# Fitting a nanobody to an Anaerolineales Fe/B12 periplasmic-binding domain protein

This site posed a problem of mixed chemistry. Leucine, valine and isoleucine side chains lay among arginines and acidic residues, spread over strands, helices and loops, so a binder had to cover greasy surface while accommodating the charges beside it. The target was an Fe/B12 periplasmic-binding domain-containing protein from an Anaerolineales bacterium, possibly just one domain of it, and the binder was a nanobody of 119 residues.

Target sequence: MVNPIRRVVICGTSVFLMAIEAGLAKLPGMEVVRLNPHLPGAEARIMALSPDVVIVERSDNHAGQTQMLLSHGLPLVELDASRNVITVLSGRQVQVSKMEDLVRVIERALRTSFQDTDGD

Starting nanobody: QVQLQESGGGLVQAGGSLRLSCAASGIISNNYNMAWYRQTPGKQRERIAIILANRKISYVDSVKGRFTISRDDAKNTMYLQMNSLIPEDTAVYYCNLLDLEGEDVEAFWGRGTQVTVSS

Folding the sequences together gives this model.
């Protein structure tokens, strides 16, 4: 059974991510918080939040942080506003035209991180 | 620094009720989210109820209708009223607070309180 209460950490400060934050915050069972990745200790603070999923925006500036988060096994969703593309960092790309598409990607990432499933 | 203390756990018969409290000290403002988690041995913590700084409340399906989360900002205390308890509710219950006021979000956890529901 997928847990409908989800802690989503948005890692970034762009206007695009602010809009994503606002959109997700309207949904039931979403606890959405945004974190500035450029402040010292961002990776440790993200780990301490125990997020169900971390959302980042595609940027040349974030490659090191993305790799660090992946090395800790955090479910990671990368958004590319310029192409309306979501990449789940298991290699899957999903075209997104509405908020429900993003929610589905988040729920999929949560199920992928659970190893004890009964076929749901 | 924020510190959280849970209370109100204990042993109760199936069908009974308990009220959990989580008192927060060191809080500067009301700009925080709070949540109840529970954990059984060998399993990951499950988030079961949240109450946001804007007072939006959400529950997982397994407790909806039986559990009620609330908060008292004057005391910086969150409550979980648990009614119609069943043995599957047996767990350690943890309080979690996200402080949204500072430079960036910061998370705090309580030590937990045991709830045991006997059949």
């Amino acid at each position: 059974m997928v847990n409908p209460i989800r802690r989503v950490v948005i890692c970034g400060t762009s206007v695009f991510l602010m809009a994503i934050e606002a959109g997700l915050a309207k949904l039931p069972g979403m606890e959405v918080v945004r974190l500035n990745p450029h402040l010292p200790g961002a990776e440790a603070r993200i780990m301490a939040l125990s997020p169900d999923v971390v959302i980042v925006e595609r940027s040349d500036n974030h490659a090191g942080q993305t790799q660090m988060l992946l090395s800790h096994g955090l479910p990671l969703v990368e958004l590319d506003a310029s192409r309306n593309v979501i990449t789940v960092l298991s290699g899957r790309q999903v075209q997104v035209s509405k908020m429900e598409d993003l929610v589905r990607v988040i729920e999929r990432a949560l199920r992928t991180s659970f190893q004890d499933t009964d076929g749901d | 620094q924020v510190q959280l203390q849970e209370s109100g756990g204990g042993l109760v018969q199936a069908g009974g009720s308990l009220r959990l409290s989580c008192a927060a000290s060191g809080i500067i403002s009301n700009n925080y989210n709070m949540a109840w988690y529970r954990q059984t041995p060998g399993k990951q913590r499950e988030r079961i109820a949240i109450i946001l700084a804007n007072r939006k409340i959400s529950y997982v399906d397994s407790v909806k209708g039986r559990f009620t989360i609330s908060r008292d900002d004057a005391k910086n205390t969150m409550y979980l009223q648990m009614n119609s308890l069943i043995p599957e509710d047996t767990a350690v219950y943890y309080c979690n607070l996200l402080d949204l006021e500072g430079e960036d979000v910061e998370a705090f956890w309580g030590r937990g309180t045991q709830v045991t529901v006997s059949s």

Nothing was measured at the bench: every structure and outcome here came from computational prediction. Residues are numbered sequentially along each chain, not by an antibody scheme.

In the starting model, the nanobody's CDR3 lay across target residues R7, L35, L39, R45 and L49. CDR1 and CDR2 met target E31, and CDR2 also reached the backbone of A25 and L27, while the framework touched P4, I5 and D52. Each mutant carried a single substitution in the nanobody and was compared with the baseline, the best design up to that point.

## N33K

N33, in CDR1, hydrogen-bonded to E31 on a target strand. Replacing it with lysine was expected to hurt binding badly, and the mutant had no reliable docked arrangement. Lysine beside glutamate looks attractive on paper, but the longer chain may have overshot a partner that asparagine reached comfortably.

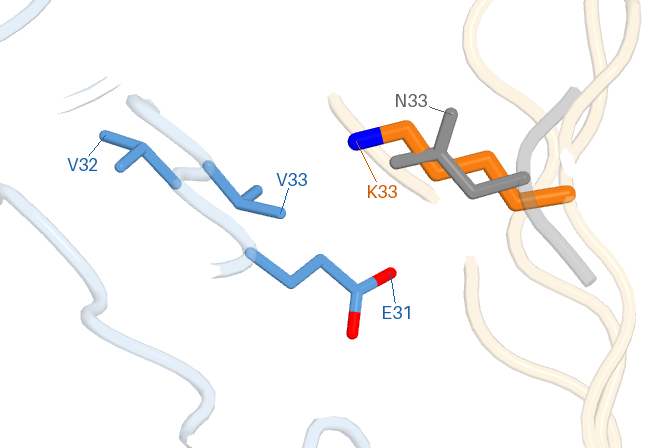
N33K beside target E31, V32 and V33, with the old side chain in gray, the new one in orange and target residues in blue. In every panel, a dashed line is a polar contact in that particular model; the text counts only contacts that most of the models share.

## D104E

In CDR3, D104 formed a salt bridge with target R45, hydrogen-bonded to the backbone of N36 and rested against L35 and L39. Glutamate here was expected to hurt severely. No convincing complex emerged even though the charge was preserved, which suggested that an extra methylene put the carboxylate out of register with its partners.

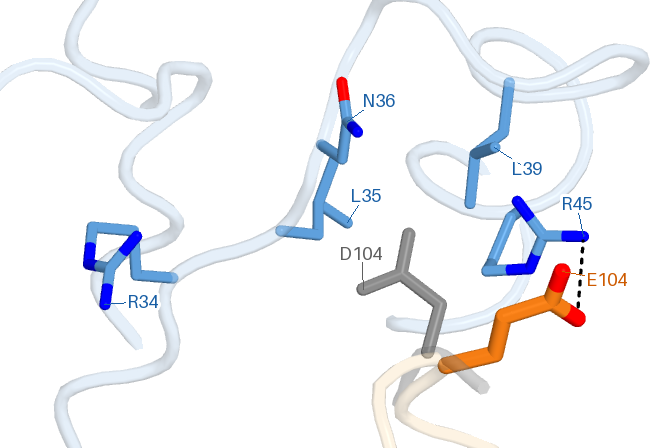
D104E with target L35, N36, L39 and R45.

## A107F

The methyl group of CDR3 residue A107 sat against L49 on a target helix. A change to phenylalanine was expected to hurt, plainly though not drastically. The model could not place this mutant with confidence; perhaps a rigid aromatic ring was too bulky so close to the helix.

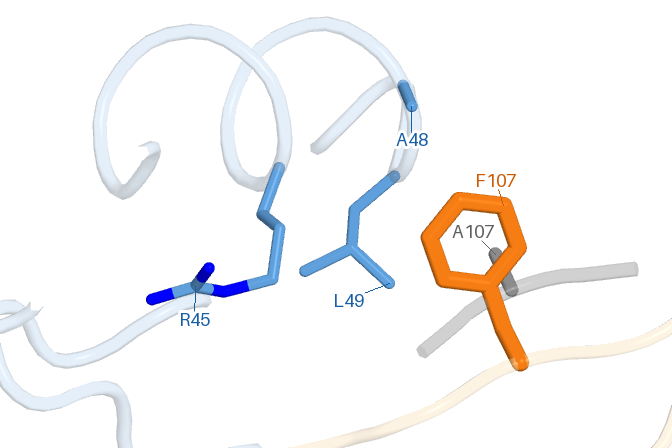
A107F near target R45, A48 and L49.

## V105P

V105 in CDR3 made hydrophobic contact with target L35 and L49. With proline in its place, the substitution was expected to hurt a great deal. No dependable binding geometry was found. Proline removes a backbone NH and restricts the chain, which this version of the loop may have been unable to absorb.

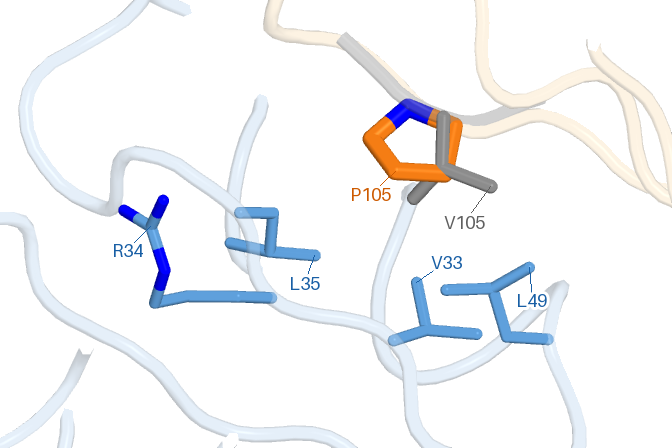
V105P with target V33, L35 and L49.

## E103W

E103, also in CDR3, leaned on L39 in a target loop. Tryptophan offered more nonpolar surface and no charge. The change was expected to hurt heavily, and the position of the nanobody became uncertain. The indole may have been too large, or the acidic group may have mattered more than its modest contact implied.

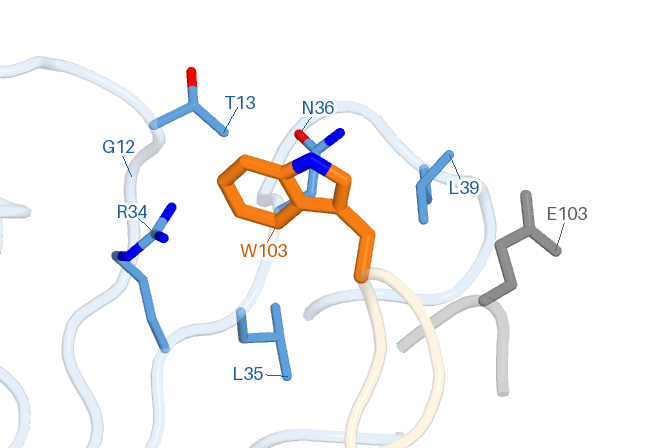
E103W, laid onto the earlier design's pose, near target L35, N36 and L39.

## L100Y

CDR3 residue L100 only grazed V33 on a target strand. Putting tyrosine there was expected to hurt markedly, leaving no well-defined complex. So light a contact did not explain so large a loss, although the leucine may have helped to shape the loop.

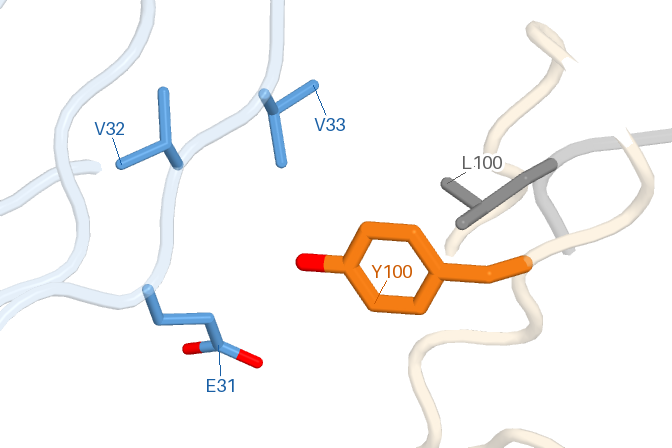
L100Y beside target E31, V32 and V33.

## L98S

L98 in CDR3 lay against both R7 and L49 of the target, and this mutant shortened it to serine. The substitution was expected to hurt considerably. Without a trustworthy model of the complex, the likeliest reading was that a small hydroxyl side chain could not cover L49 and the aliphatic stem of R7.

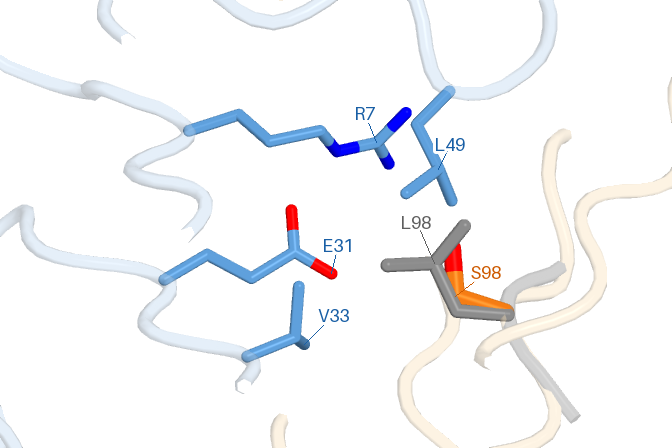
L98S, laid onto the earlier design's pose, with target R7, V33 and L49.

## L100R

Here L100, with its glancing contact on target V33, became arginine. This was expected to hurt greatly, and the docking was unresolved. Both arginine and tyrosine are larger and more polar than leucine, so the position may have needed a compact nonpolar residue.

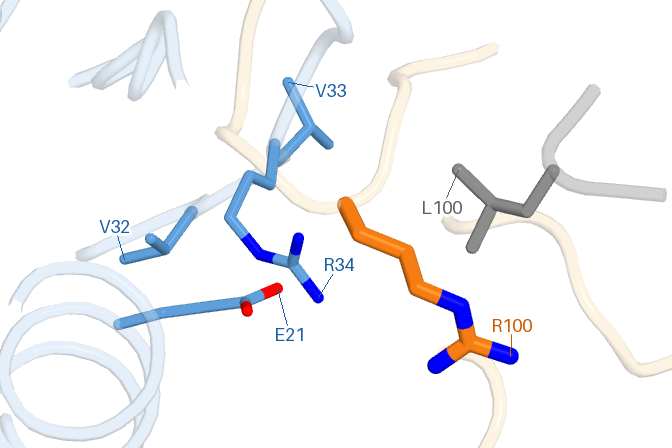
L100R, laid onto the earlier design's pose, near target E21, V33 and R34.

## V105W

Tryptophan replaced the valine that touched target L35 and L49. Although it kept the position hydrophobic, it was expected to hurt sharply. The prediction settled on no credible arrangement, probably because a double ring could not fit a space suited to valine.

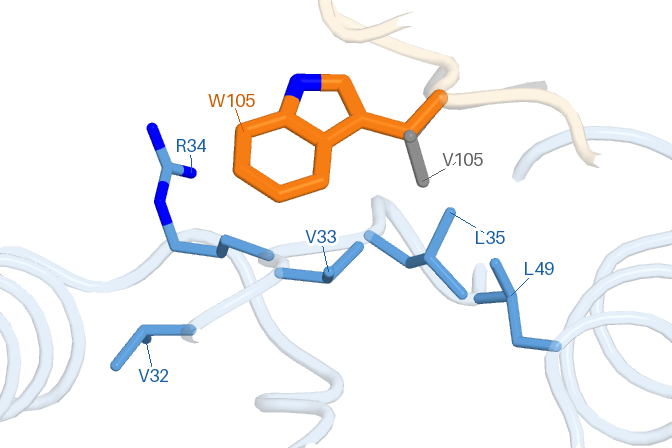
V105W with target V33, L35 and L49.

## L98D

Aspartate at position 98 put an acidic group where leucine had met target R7 and L49. The exchange was expected to hurt by a wide margin. No salt bridge could be established from the uncertain model. Any attraction to R7 was presumably outweighed by losing nonpolar contact and placing a charge beside L49.

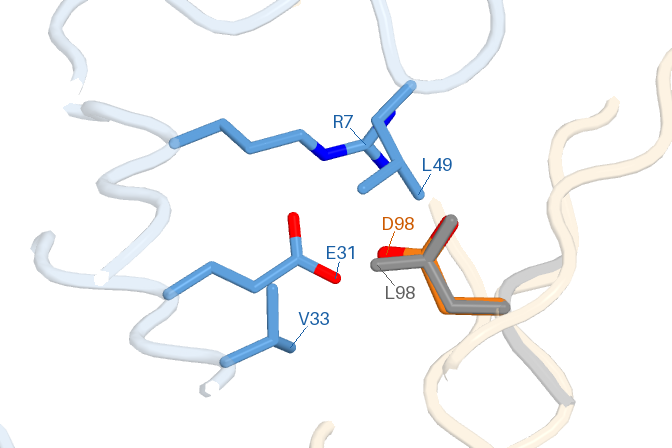
L98D, laid onto the earlier design's pose, with target R7, E31 and L49.

## V105S

This mutant traded V105, the neighbor of target L35 and L49, for serine. It was expected to hurt profoundly, and the two proteins had no clear fit. Serine should have raised no problem of bulk, so the loss of hydrophobic surface was the more probable cause.

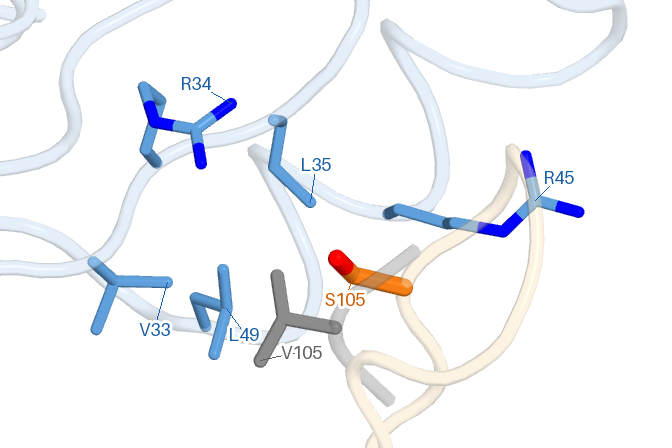
V105S near target V33, L35 and L49.

## E103Q

Glutamine kept the length of E103, which rested on target L39, but removed its charge. Even this small alteration was expected to hurt badly, yielding no secure placement. Together with the tryptophan mutant, it suggested that the carboxylate mattered, perhaps through attraction to this arginine-bearing face of the target. The contact with L39 alone did not account for it.

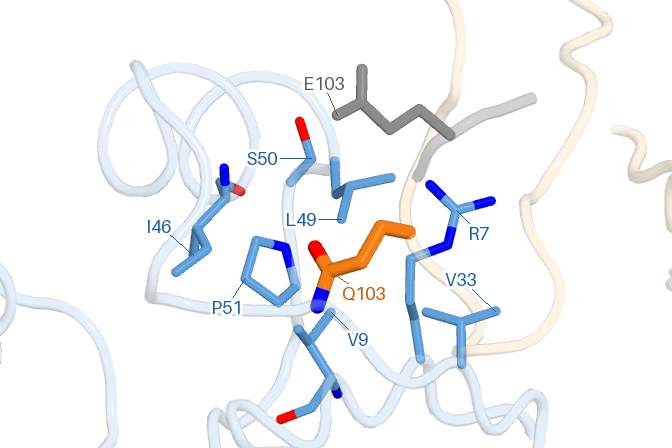
E103Q, laid onto the earlier design's pose, with target R7, V9, V33 and L49.

## L52V

In CDR2, L52 lay against target E31. Shortening it to valine was expected to hurt, a clear loss but not an extreme one. The resulting complex was too uncertain to interpret. Valine branches closer to the backbone and may have fallen short of the glutamate's methylenes.

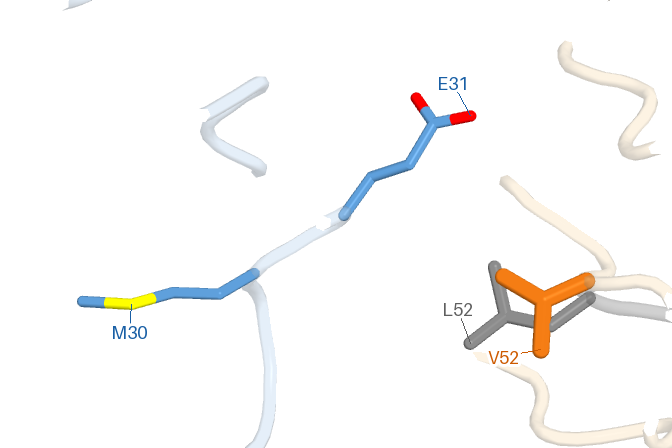
L52V beside target M30 and E31.

## L52A

Alanine cut the same leucine, the one against target E31, back to a methyl group. That was expected to hurt severely, and again no firm docking resulted. The order of leucine, valine and alanine was consistent with a need for nonpolar reach at this position.

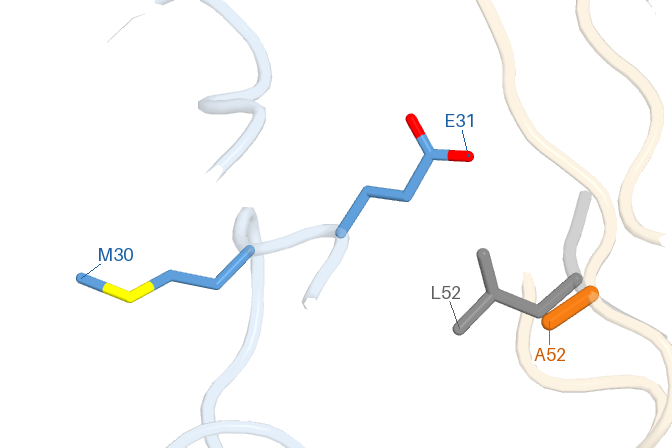
L52A beside target M30 and E31.

## N96E

N96, at the base of CDR3, hydrogen-bonded to R7 on a target strand. Its replacement by glutamate was expected to help, and this mutant became the baseline.

E96 formed a salt bridge with R7, so the gain probably came from giving the arginine a charged partner in place of a neutral amide. That may have been especially useful because the nanobody's own R47 put another positive charge near R7. The loop also adjusted farther along. Nanobody E103 left target L39 and hydrogen-bonded to N36, including a bond between their backbones, while D104 gave up its contact with L35 and its bond to the N36 backbone.

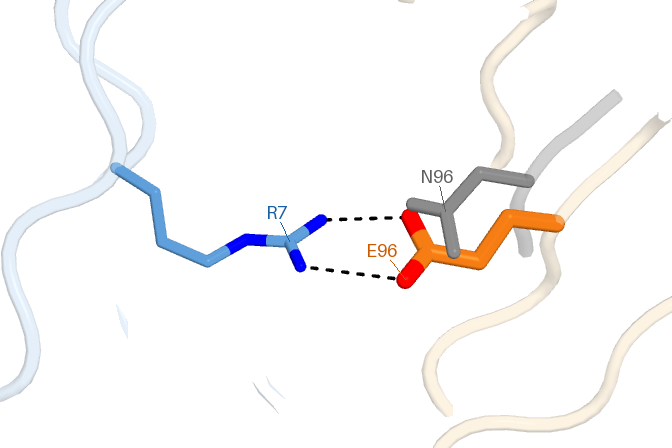
N96E with target R7.

## L98N

On the baseline carrying N96E, asparagine replaced L98, which still touched target R7 and L49. The substitution was expected to hurt substantially, and no believable complex was obtained. Asparagine roughly resembles leucine in shape, so its failure alongside serine and aspartate pointed to a need for hydrophobic character.

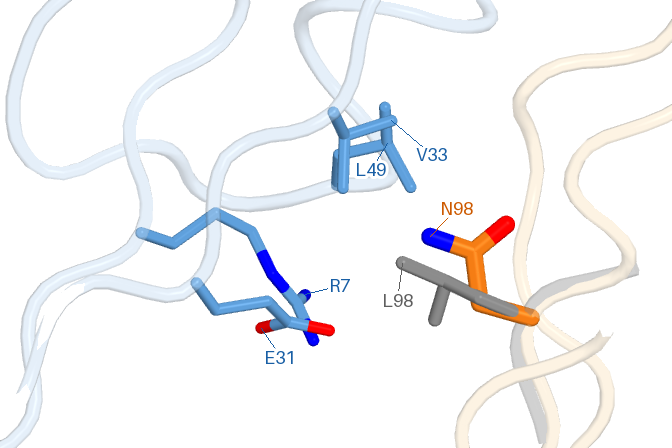
L98N, laid onto the earlier design's pose, with target R7, V33 and L49.

## A107N

In the N96E baseline, A107 made only marginal contact with target L49. Asparagine at this position was expected to help, and it was carried forward with N96E as the new baseline.

N107 lay against L49 and hydrogen-bonded to the backbone of target A48. Elsewhere, nanobody L100 now made fuller contact with target V33. Asparagine seemed long enough to reach the helix and offer it a hydrogen bond without the bulk of phenylalanine, though the two had been tried on different baselines.

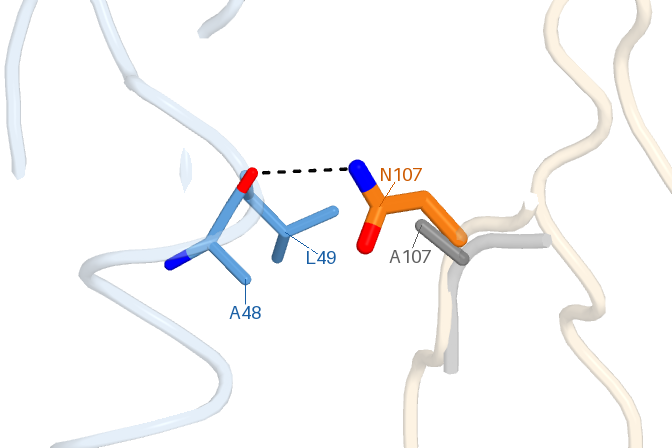
A107N with target A48 and L49.

## E96A

Alanine removed the carboxylate of E96, the salt-bridge partner of target R7. This was expected to hurt greatly, and the mutant could not be docked with any certainty. The three residues seen at position 96 told a consistent story: R7 appeared to need a polar partner there, preferably an acidic one.

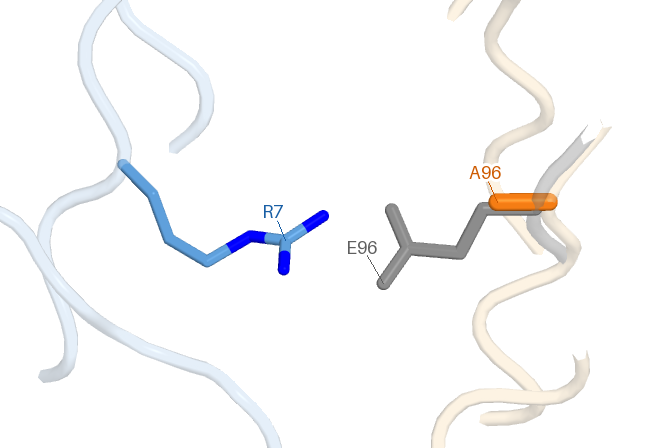
E96A, laid onto the earlier design's pose, with target R7.

## V105P with N96E and A107N

In the baseline carrying both substitutions, V105 touched target V33 and L49. Proline, tried in this setting, was expected to make little difference, and the baseline kept its valine.

P105 lay against target V33 and L35, giving up L49. Nanobody L98 gained contact with V33 and lost it with R7, and E103 settled against N36. The same substitution had been very damaging in the starting design. Possibly the added anchors at 96 and 107 let the loop rearrange without losing its hold, though their separate roles in this tolerance were not tested.

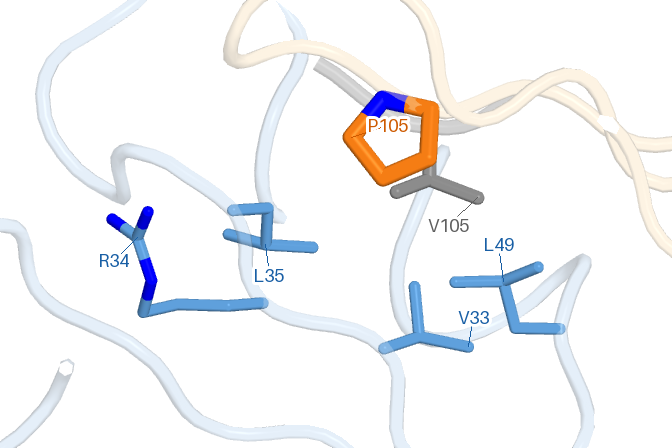
V105P with target V33, L35 and L49.

## The resulting design

The best design carried N96E and A107N. Its predicted binding was far better than that of the starting nanobody, although the modelled interface was only moderately confident.

Final nanobody: QVQLQESGGGLVQAGGSLRLSCAASGIISNNYNMAWYRQTPGKQRERIAIILANRKISYVDSVKGRFTISRDDAKNTMYLQMNSLIPEDTAVYYCELLDLEGEDVENFWGRGTQVTVSS

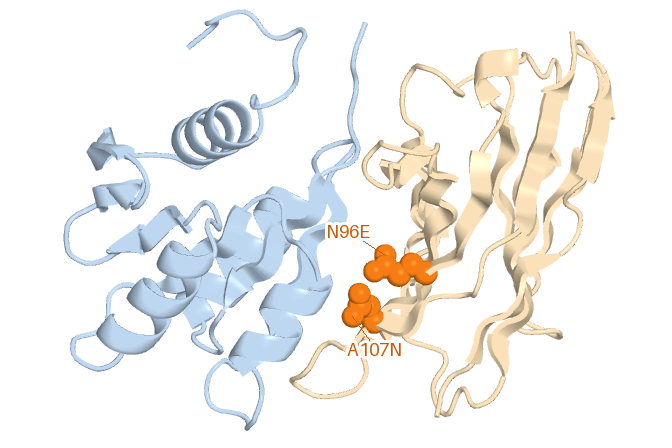
The whole final complex, with the target in pale blue, the nanobody in pale orange and the side chains that differ from the start as orange spheres.

## What this target wants from a binder

The predictions favored a CDR3 with a nonpolar center and well-placed polar anchors. Nanobody L98, L100 and V105 covered target V33 and L49, with L98 also lying along R7. Medium-sized aliphatic side chains suited these positions, while the polar or bulky replacements all fared poorly. Proline at 105 was tolerated only in the improved loop, and brought no gain.

Around that center, the models favored glutamate at 96 to pair with target R7, aspartate at 104 to pair with R45, glutamate at 103 beside N36, and asparagine at 107 to reach the backbone of A48. Target E31 was best served by the short amide of N33 and the full length of L52. Nanobody R47, I50, S58 and V60 gathered around target I5, R47 paired with D52, and K56 bonded to the backbone of A25 and L27, but none of these nanobody positions was varied.

The predictions argued against aromatic rings at 100, 103, 105 and 107, against neutralizing 96 or 103, and against shortening 52 or lengthening 104. Opposite charge alone was not enough, as N33K and L98D showed. It was favored at 96, where an existing hydrogen bond could become a salt bridge without sacrificing a hydrophobic side chain.